Side-chain edits in a minibinder against restriction endonuclease subunit S

The target is restriction endonuclease subunit S from Bacillota, or possibly one domain of it: MPHNTLARSELNYNSGLAKNVHYGDVLIKFGELLDVEKDEIPYITDGAMVNKFRSSKLKNGDVIIADAAEDETVGKCTELVNVGEEIVISGLHTIPCRPTLSFASGYLGYFMNSSAYHTQLLRLMQGTKVSSISKSALQDTVIFYPFDIVEQKKISELFQQLNNLITLHQRKQFSIN

The starting design is a minibinder of 72 residues: SAQEIIDEILQIIDDFLAEVTNPYVKIEIRKIGKIFKEKGLDLTLEQLEMLKKIVQALIGMYKNKNWGWVVV

Modelled complex:
Amino acid sequence: MPHNTLARSELNYNSGLAKNVHYGDVLIKFGELLDVEKDEIPYITDGAMVNKFRSSKLKNGDVIIADAAEDETVGKCTELVNVGEEIVISGLHTIPCRPTLSFASGYLGYFMNSSAYHTQLLRLMQGTKVSSISKSALQDTVIFYPFDIVEQKKISELFQQLNNLITLHQRKQFSIN
Amino acid sequence: SAQEIIDEILQIIDDFLAEVTNPYVKIEIRKIGKIFKEKGLDLTLEQLEMLKKIVQALIGMYKNKNWGWVVV
Repeated sequence: MPHNTLARSELNYNSGLAKNVHYGDVLIKFGELLDVEKDEIPYITDGAMVNKFRSSKLKNGDVIIADAAEDETVGKCTELVNVGEEIVISGLHTIPCRPTLSFASGYLGYFMNSSAYHTQLLRLMQGTKVSSISKSALQDTVIFYPFDIVEQKKISELFQQLNNLITLHQRKQFSIN
Repeated sequence: SAQEIIDEILQIIDDFLAEVTNPYVKIEIRKIGKIFKEKGLDLTLEQLEMLKKIVQALIGMYKNKNWGWVVV
């Protein structure tokens, strides 16, 4: 799927015809799920650019991977949910992935951010600089999943509960100080 | 005590790691074990009991399922 090369200066948080998923936001701001209704996502300022990528708009279940980073966070990704009627475009240094199999909502966001998946990416990266991932490297990676969609959903929910407890502990530790 | 619950969780993890052969599952469970070793004492007893249940459920899901794989 195509993506654009728009810099942050070509985006705005006020208005637009389409939202843009920039790799910096995938690395820093977005979690395992990107809730298009609730999360703050910038708009593409130039309407002509929106028309250029309209046919490549993202939908629920798409996974957006940051293919560049300064450190080992390269390959962090987010699964789109609640896209609704919004036009959402994959942006600079992202690889949009559309599953050909039906997965439970949240499963790919969990699995593709897991160590089990990320270790595959790290082994497939080339050169001395762990800073980019090619589309061909992604195509050599494997999604491991239970066949039963109900079990997929439970695993994603259990993992989210685990992360919430660990993350909440870290926040409380800082707040007490 | 909190340390007794942490030790119990780590034993559950170690027992499972001895049985599992799937390298992807091993990586995830080892990560969970490392987090408990490093941060487990900072949690309340109630939080630790909840995490024990979550870990047991995750291990159950990983042990007992027909799993597939697909290349991206």

The target site includes a helical stretch from Glu151 to Ile166, a strand from Val142 to Pro146 with its flanking loops, and a mostly helical patch from Tyr107 to Gln120. Below, residues numbered 72 or lower belong to the binder, and all higher numbers to the target. Every structure and binding effect here comes from computation, not from measurement.

1. This variant has leucine in place of Lys39, in helix 2, and valine in place of Trp67, in the binder's strand. The starting design cannot be placed reliably on the target, so the old contacts are unknown. Checked in silico, the pair looks like a downgrade. The variant's placement is also uncertain, leaving no contacts to explain the result, and neither edit is kept.

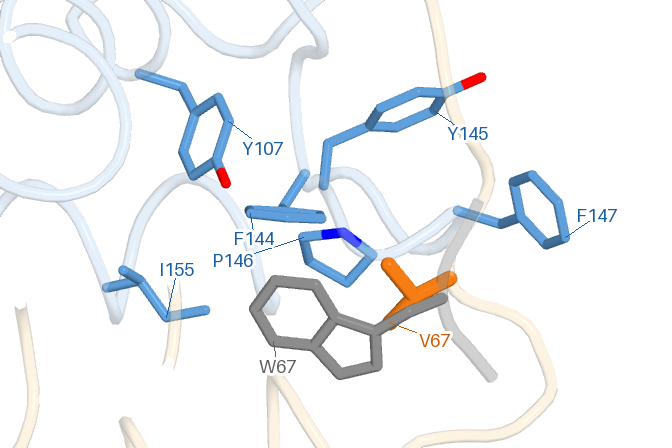
Valine in place of Trp67 near target Phe144, Tyr145 and Pro146, with the old side chain gray, the new one orange and target residues blue. Here and below, any dashes link polar atoms that lie close in one sampled model; the text follows the consensus of the predictions, so the two can differ.

2. Helix 3 takes tyrosine in place of Leu51 and arginine in place of Leu58, neither leucine having contacts that can be assigned. Adding these edits should make predicted binding weaker. No trustworthy arrangement emerges, so a cost from tyrosine's bulk or arginine's charge is only a guess. Both edits are dropped.

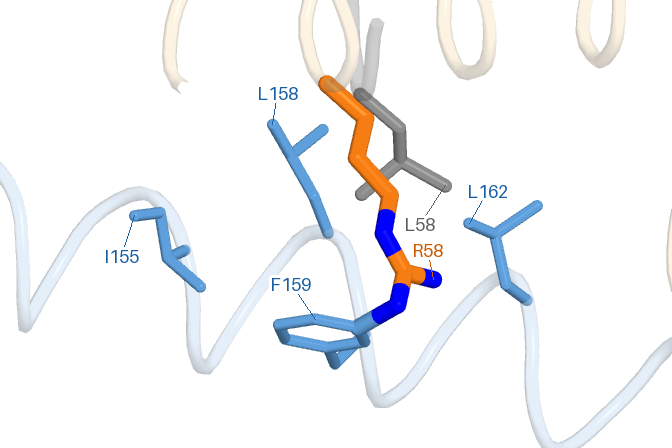
Arginine in place of Leu58, with target Ile155, Leu158, Phe159 and Leu162.

3. Next come glutamine in place of Ile27, in helix 2, and tyrosine in place of Trp67, again with the old contacts unknown. With these edits, the binder's computed affinity for the target falls. The complex is too uncertain to show why, and the starting design remains the best design so far.

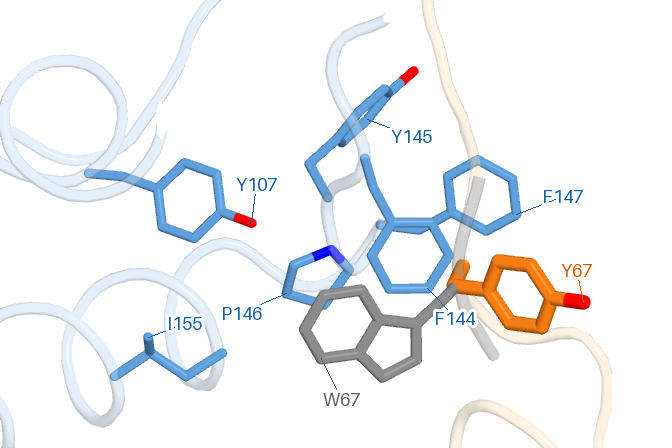
Tyrosine in place of Trp67, with target Phe144, Tyr145, Pro146 and Ile155.

4. This variant has methionine in place of Ile54, in helix 3, and valine in place of Asn66, in the loop before the strand. Neither old residue has established partners. The binder bearing both edits is predicted to underperform the best design so far. Its position on the target is unresolved, as is the cause of the loss, and both edits are discarded.

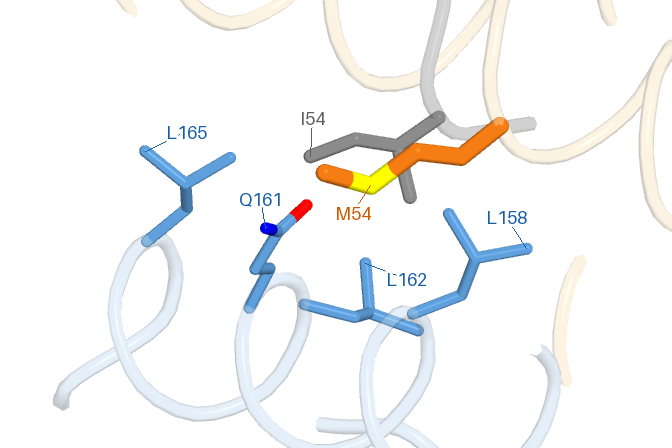
Methionine in place of Ile54, with target Leu158, Gln161, Leu162 and Leu165.

5. The edit is valine in place of Leu51, in helix 3, whose contacts are likewise undefined. This variant's modelled grip on the target is far tighter than before. The binder now takes a well-defined position, with Val51 resting against target Leu162 and Leu165. Valine is shorter than leucine and may let the two helices settle together without crowding. The edit is carried forward.

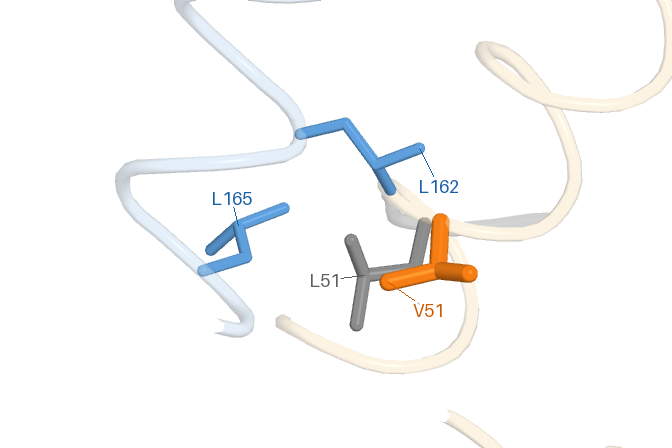
Valine in place of Leu51, with target Leu162 and Leu165.

6. The same position takes serine in place of Val51, which lies against target Leu162 and Leu165. In this variant, predicted recognition of the target is about equal to that of the best design so far. Serine only grazes those leucines, while binder Phe36 gains contact with Leu162. Since serine and valine both fare well where leucine does not, small size probably matters more here than hydrophobicity. Valine stays.

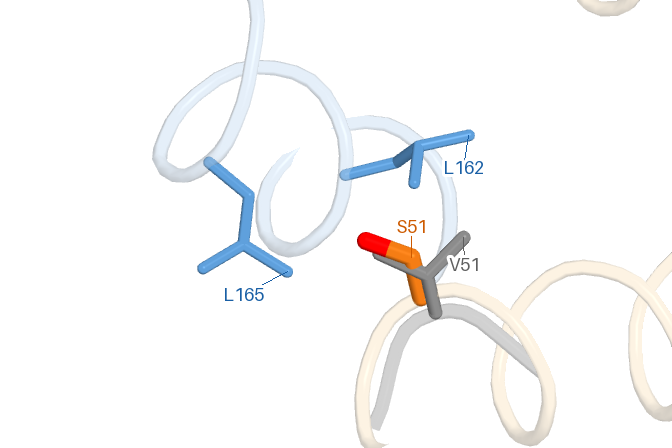
Serine in place of Val51, with target Leu162 and Leu165.

7. Two loops change, with serine in place of Asn22 and aspartate in place of Asn66. Asn22 leans on target Phe144, and Asn66 shares a backbone hydrogen bond with Phe147. Checked in silico, this looks like a large downgrade. The backbone bond survives, but Ser22 hardly reaches Phe144, and binder Ile27 loses Thr119. The lost packing or the new negative charge could be responsible; the edits cannot be separated, and neither is kept.

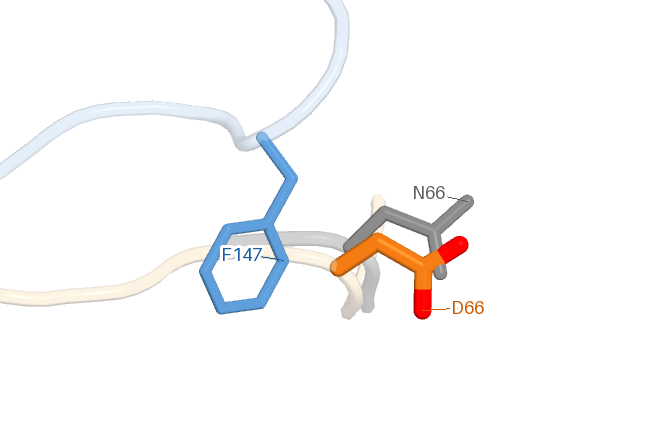
Aspartate in place of Asn66, with target Phe147.

8. Helix 3 takes leucine in place of Ile54, which sits against target Leu158, Gln161 and Leu162. Adding this edit is expected to make binding far weaker. Leu54 misses Leu158, binder Ile32 and Val51 both lose Leu162, and Ile27 loses Thr119. The two side chains are isomers, so moving the branch point probably disturbs the fit enough to shift other parts of the interface. Isoleucine stays.

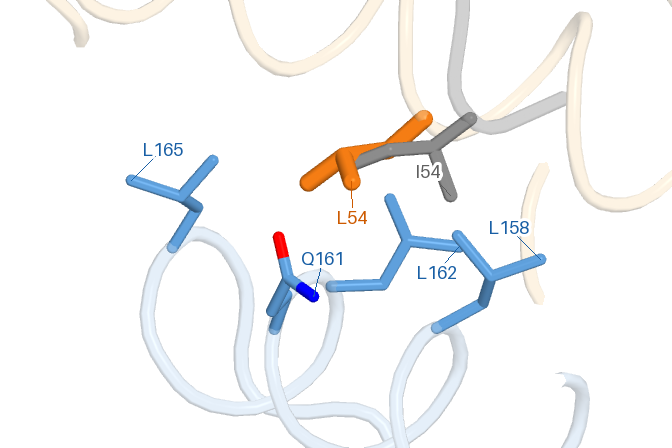
Leucine in place of Ile54, with target Leu158, Gln161, Leu162 and Leu165.

9. This variant has isoleucine in place of Met61, in helix 3, and lysine in place of Val71, in the strand. Met61 contacts target Glu151, Lys154 and Ile155, while Val71 just brushes Gln139, Thr141 and Val142. With these edits, predicted affinity rises. Both positions keep their partners, but binder Glu28 trades Phe159 for Ala116, and Val72 gains Tyr117. A subtle reseating may explain the gain, though neither edit can be credited alone. Both are carried forward.

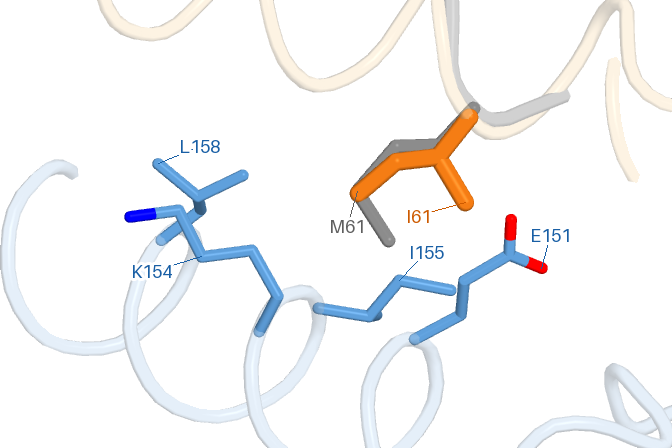
Isoleucine in place of Met61, with target Glu151, Lys154, Ile155 and Leu158.

10. Helix 2 takes glutamate in place of Tyr24, which spans target Ala116, Gln120 and Phe144. The binder bearing this edit underperforms the best design so far in the predictions. Glu24 retains only Ala116, suggesting that a smaller, charged side chain cannot cover the surface that the aromatic ring does. Tyrosine stays.

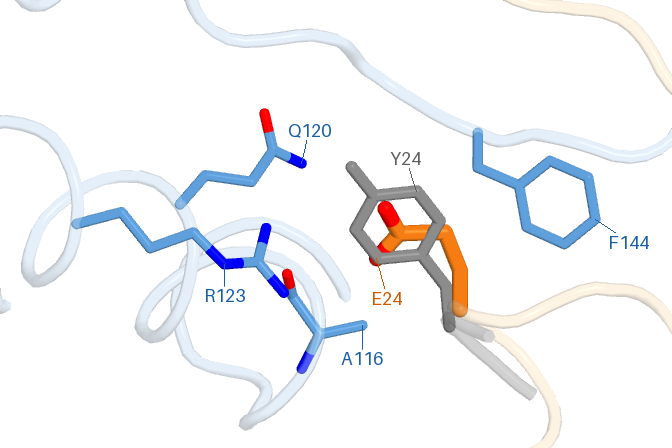
Glutamate in place of Tyr24, with target Ala116, Gln120, Arg123 and Phe144.

11. The neighbouring position takes tyrosine in place of Val25, which touches target Phe144. This variant's computed grip is looser than before. Tyr25 still meets Phe144, so the contacts do not explain the loss, although the ring may be too bulky for the space. Valine stays.

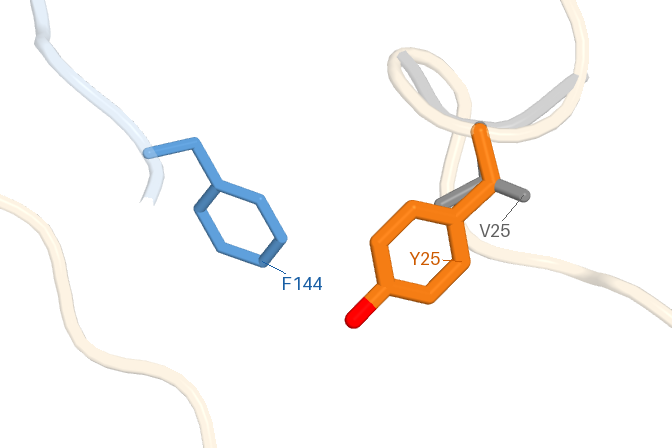
Tyrosine in place of Val25, with target Phe144.

12. The edits are glutamate in place of Ile27 and threonine in place of Val72, at the binder's C terminus. Ile27 rests on target Ser115 and Ala116. Val72 nestles among Tyr117, Leu138, Thr141 and Ile143 and shares a backbone hydrogen bond with Thr141. In this variant, modelled recognition is poorer than in the best design so far. Glu27 touches Ser115 and hydrogen-bonds to Thr119, while binder Glu28 returns from Ala116 to Phe159. Thr72 keeps the backbone bond and adds hydrogen bonds to Thr141, but loses valine's packing. The new polar bonds apparently do not repay the lost nonpolar contact, and both edits are dropped.

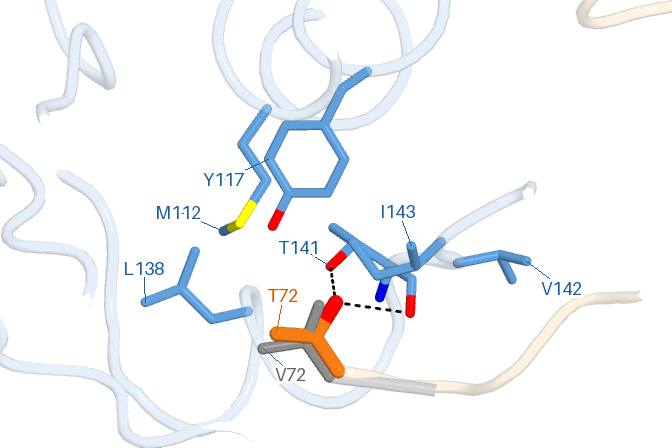
Threonine in place of Val72, with target Tyr117, Leu138, Thr141 and Ile143.

13. This variant has valine in place of Phe36, in helix 2, and isoleucine in place of Trp69, in the strand. Phe36 touches target Ile166, and Trp69 lies on Val142 and Phe144. Checked in silico, the pair looks like an upgrade. Val36 has no lasting target contact, Ile69 keeps only Val142, and the hydrogen bond to Tyr110 passes from binder Tyr62 to Glu28. Reduced contact does not explain a gain, but removing bulk at either position may allow a better fit elsewhere. Both edits are carried forward.

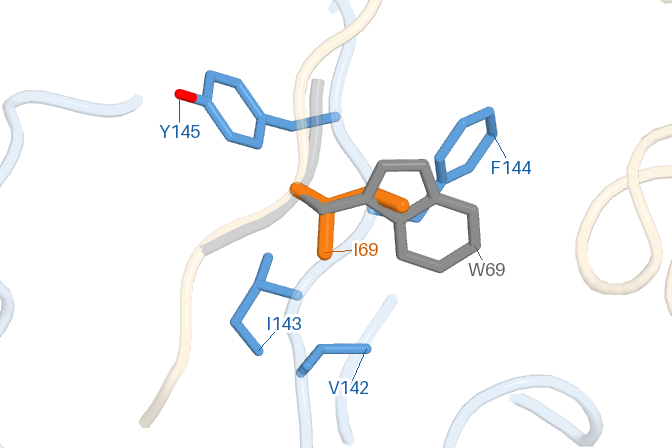
Isoleucine in place of Trp69, with target Val142, Ile143, Phe144 and Tyr145.

14. The C terminus takes alanine in place of Val72, which now contacts target Tyr117, Leu138 and Ile143 and bonds to the backbone of Thr141. Adding this edit should weaken predicted binding. Ala72 keeps the backbone bond and touches Thr141 and Ile143, but loses Tyr117 and Leu138. As with threonine, the backbone bond alone seems insufficient without a nonpolar side chain that fills this pocket. Valine stays.

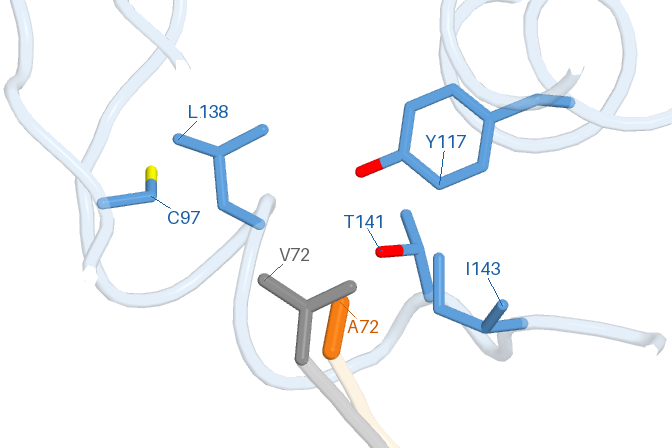
Alanine in place of Val72, with target Tyr117, Leu138, Thr141 and Ile143.

15. The edits are glutamate in place of Asp42, in helix 2, and threonine in place of Asn64, in a loop. Asp42 makes no consistent contact with the target, while Asn64 hydrogen-bonds to Glu151. With these edits, computed affinity stays about where it was. Glu42 also finds no regular partner, and Thr64 only skims Glu151, suggesting that the hydrogen bond contributes little. Neither edit is kept.

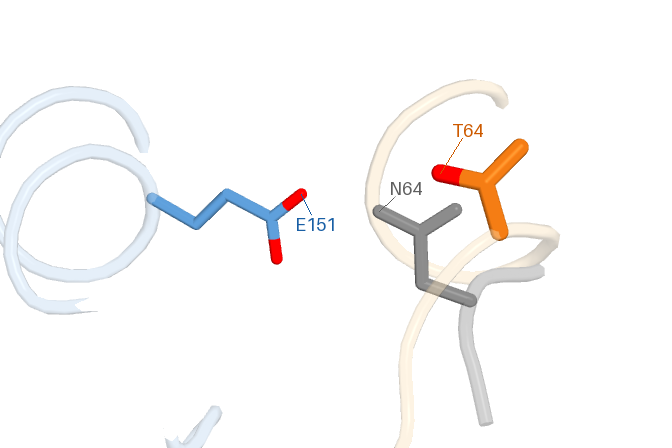
Threonine in place of Asn64, with target Glu151.

The best design overall is variant 13, which differs from the start by Val36, Val51, Ile61, Ile69 and Lys71. It is predicted to bind far better than the start, and its interface is modelled with confidence.

Its sequence is: SAQEIIDEILQIIDDFLAEVTNPYVKIEIRKIGKIVKEKGLDLTLEQLEMVKKIVQALIGIYKNKNWGIVKV

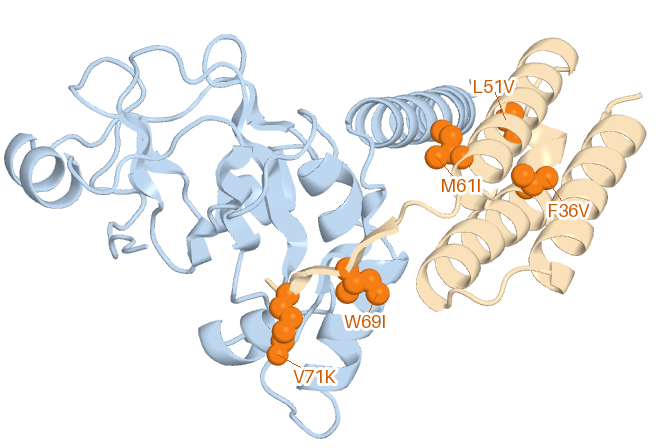
The whole final complex, with the target pale blue, the binder pale orange and the side chains that differ from the start as orange spheres.

The predictions favor a closely fitted nonpolar face against target Ile155, Leu158, Phe159, Leu162 and Leu165. The clearest preferences are a small residue at binder position 51, valine or serine, and isoleucine over leucine at 54. Ile32, Leu58 and Ile61 add to that face in the model, though none is tested alone.

Along the target strand and its flanks, the modelled binder pairs backbone to backbone through Asn66, Gly68, Val70 and Val72, with Trp67 lying across Phe144 to Pro146. Position 72 does best with valine's nonpolar bulk. Around Phe144 and Ala116, the predictions favor an aromatic ring at 24 and a compact side chain at 25. Paired edits give weaker support for Asn22 and a nonpolar residue at 27.

The changes to avoid, on these predictions, are extra bulk at 25 or 51, altered branching at 54, glutamate at 24, and a shortened or possibly a polar side chain at 72. Across the series, fit appears to matter more than larger side chains or added hydrogen bonds.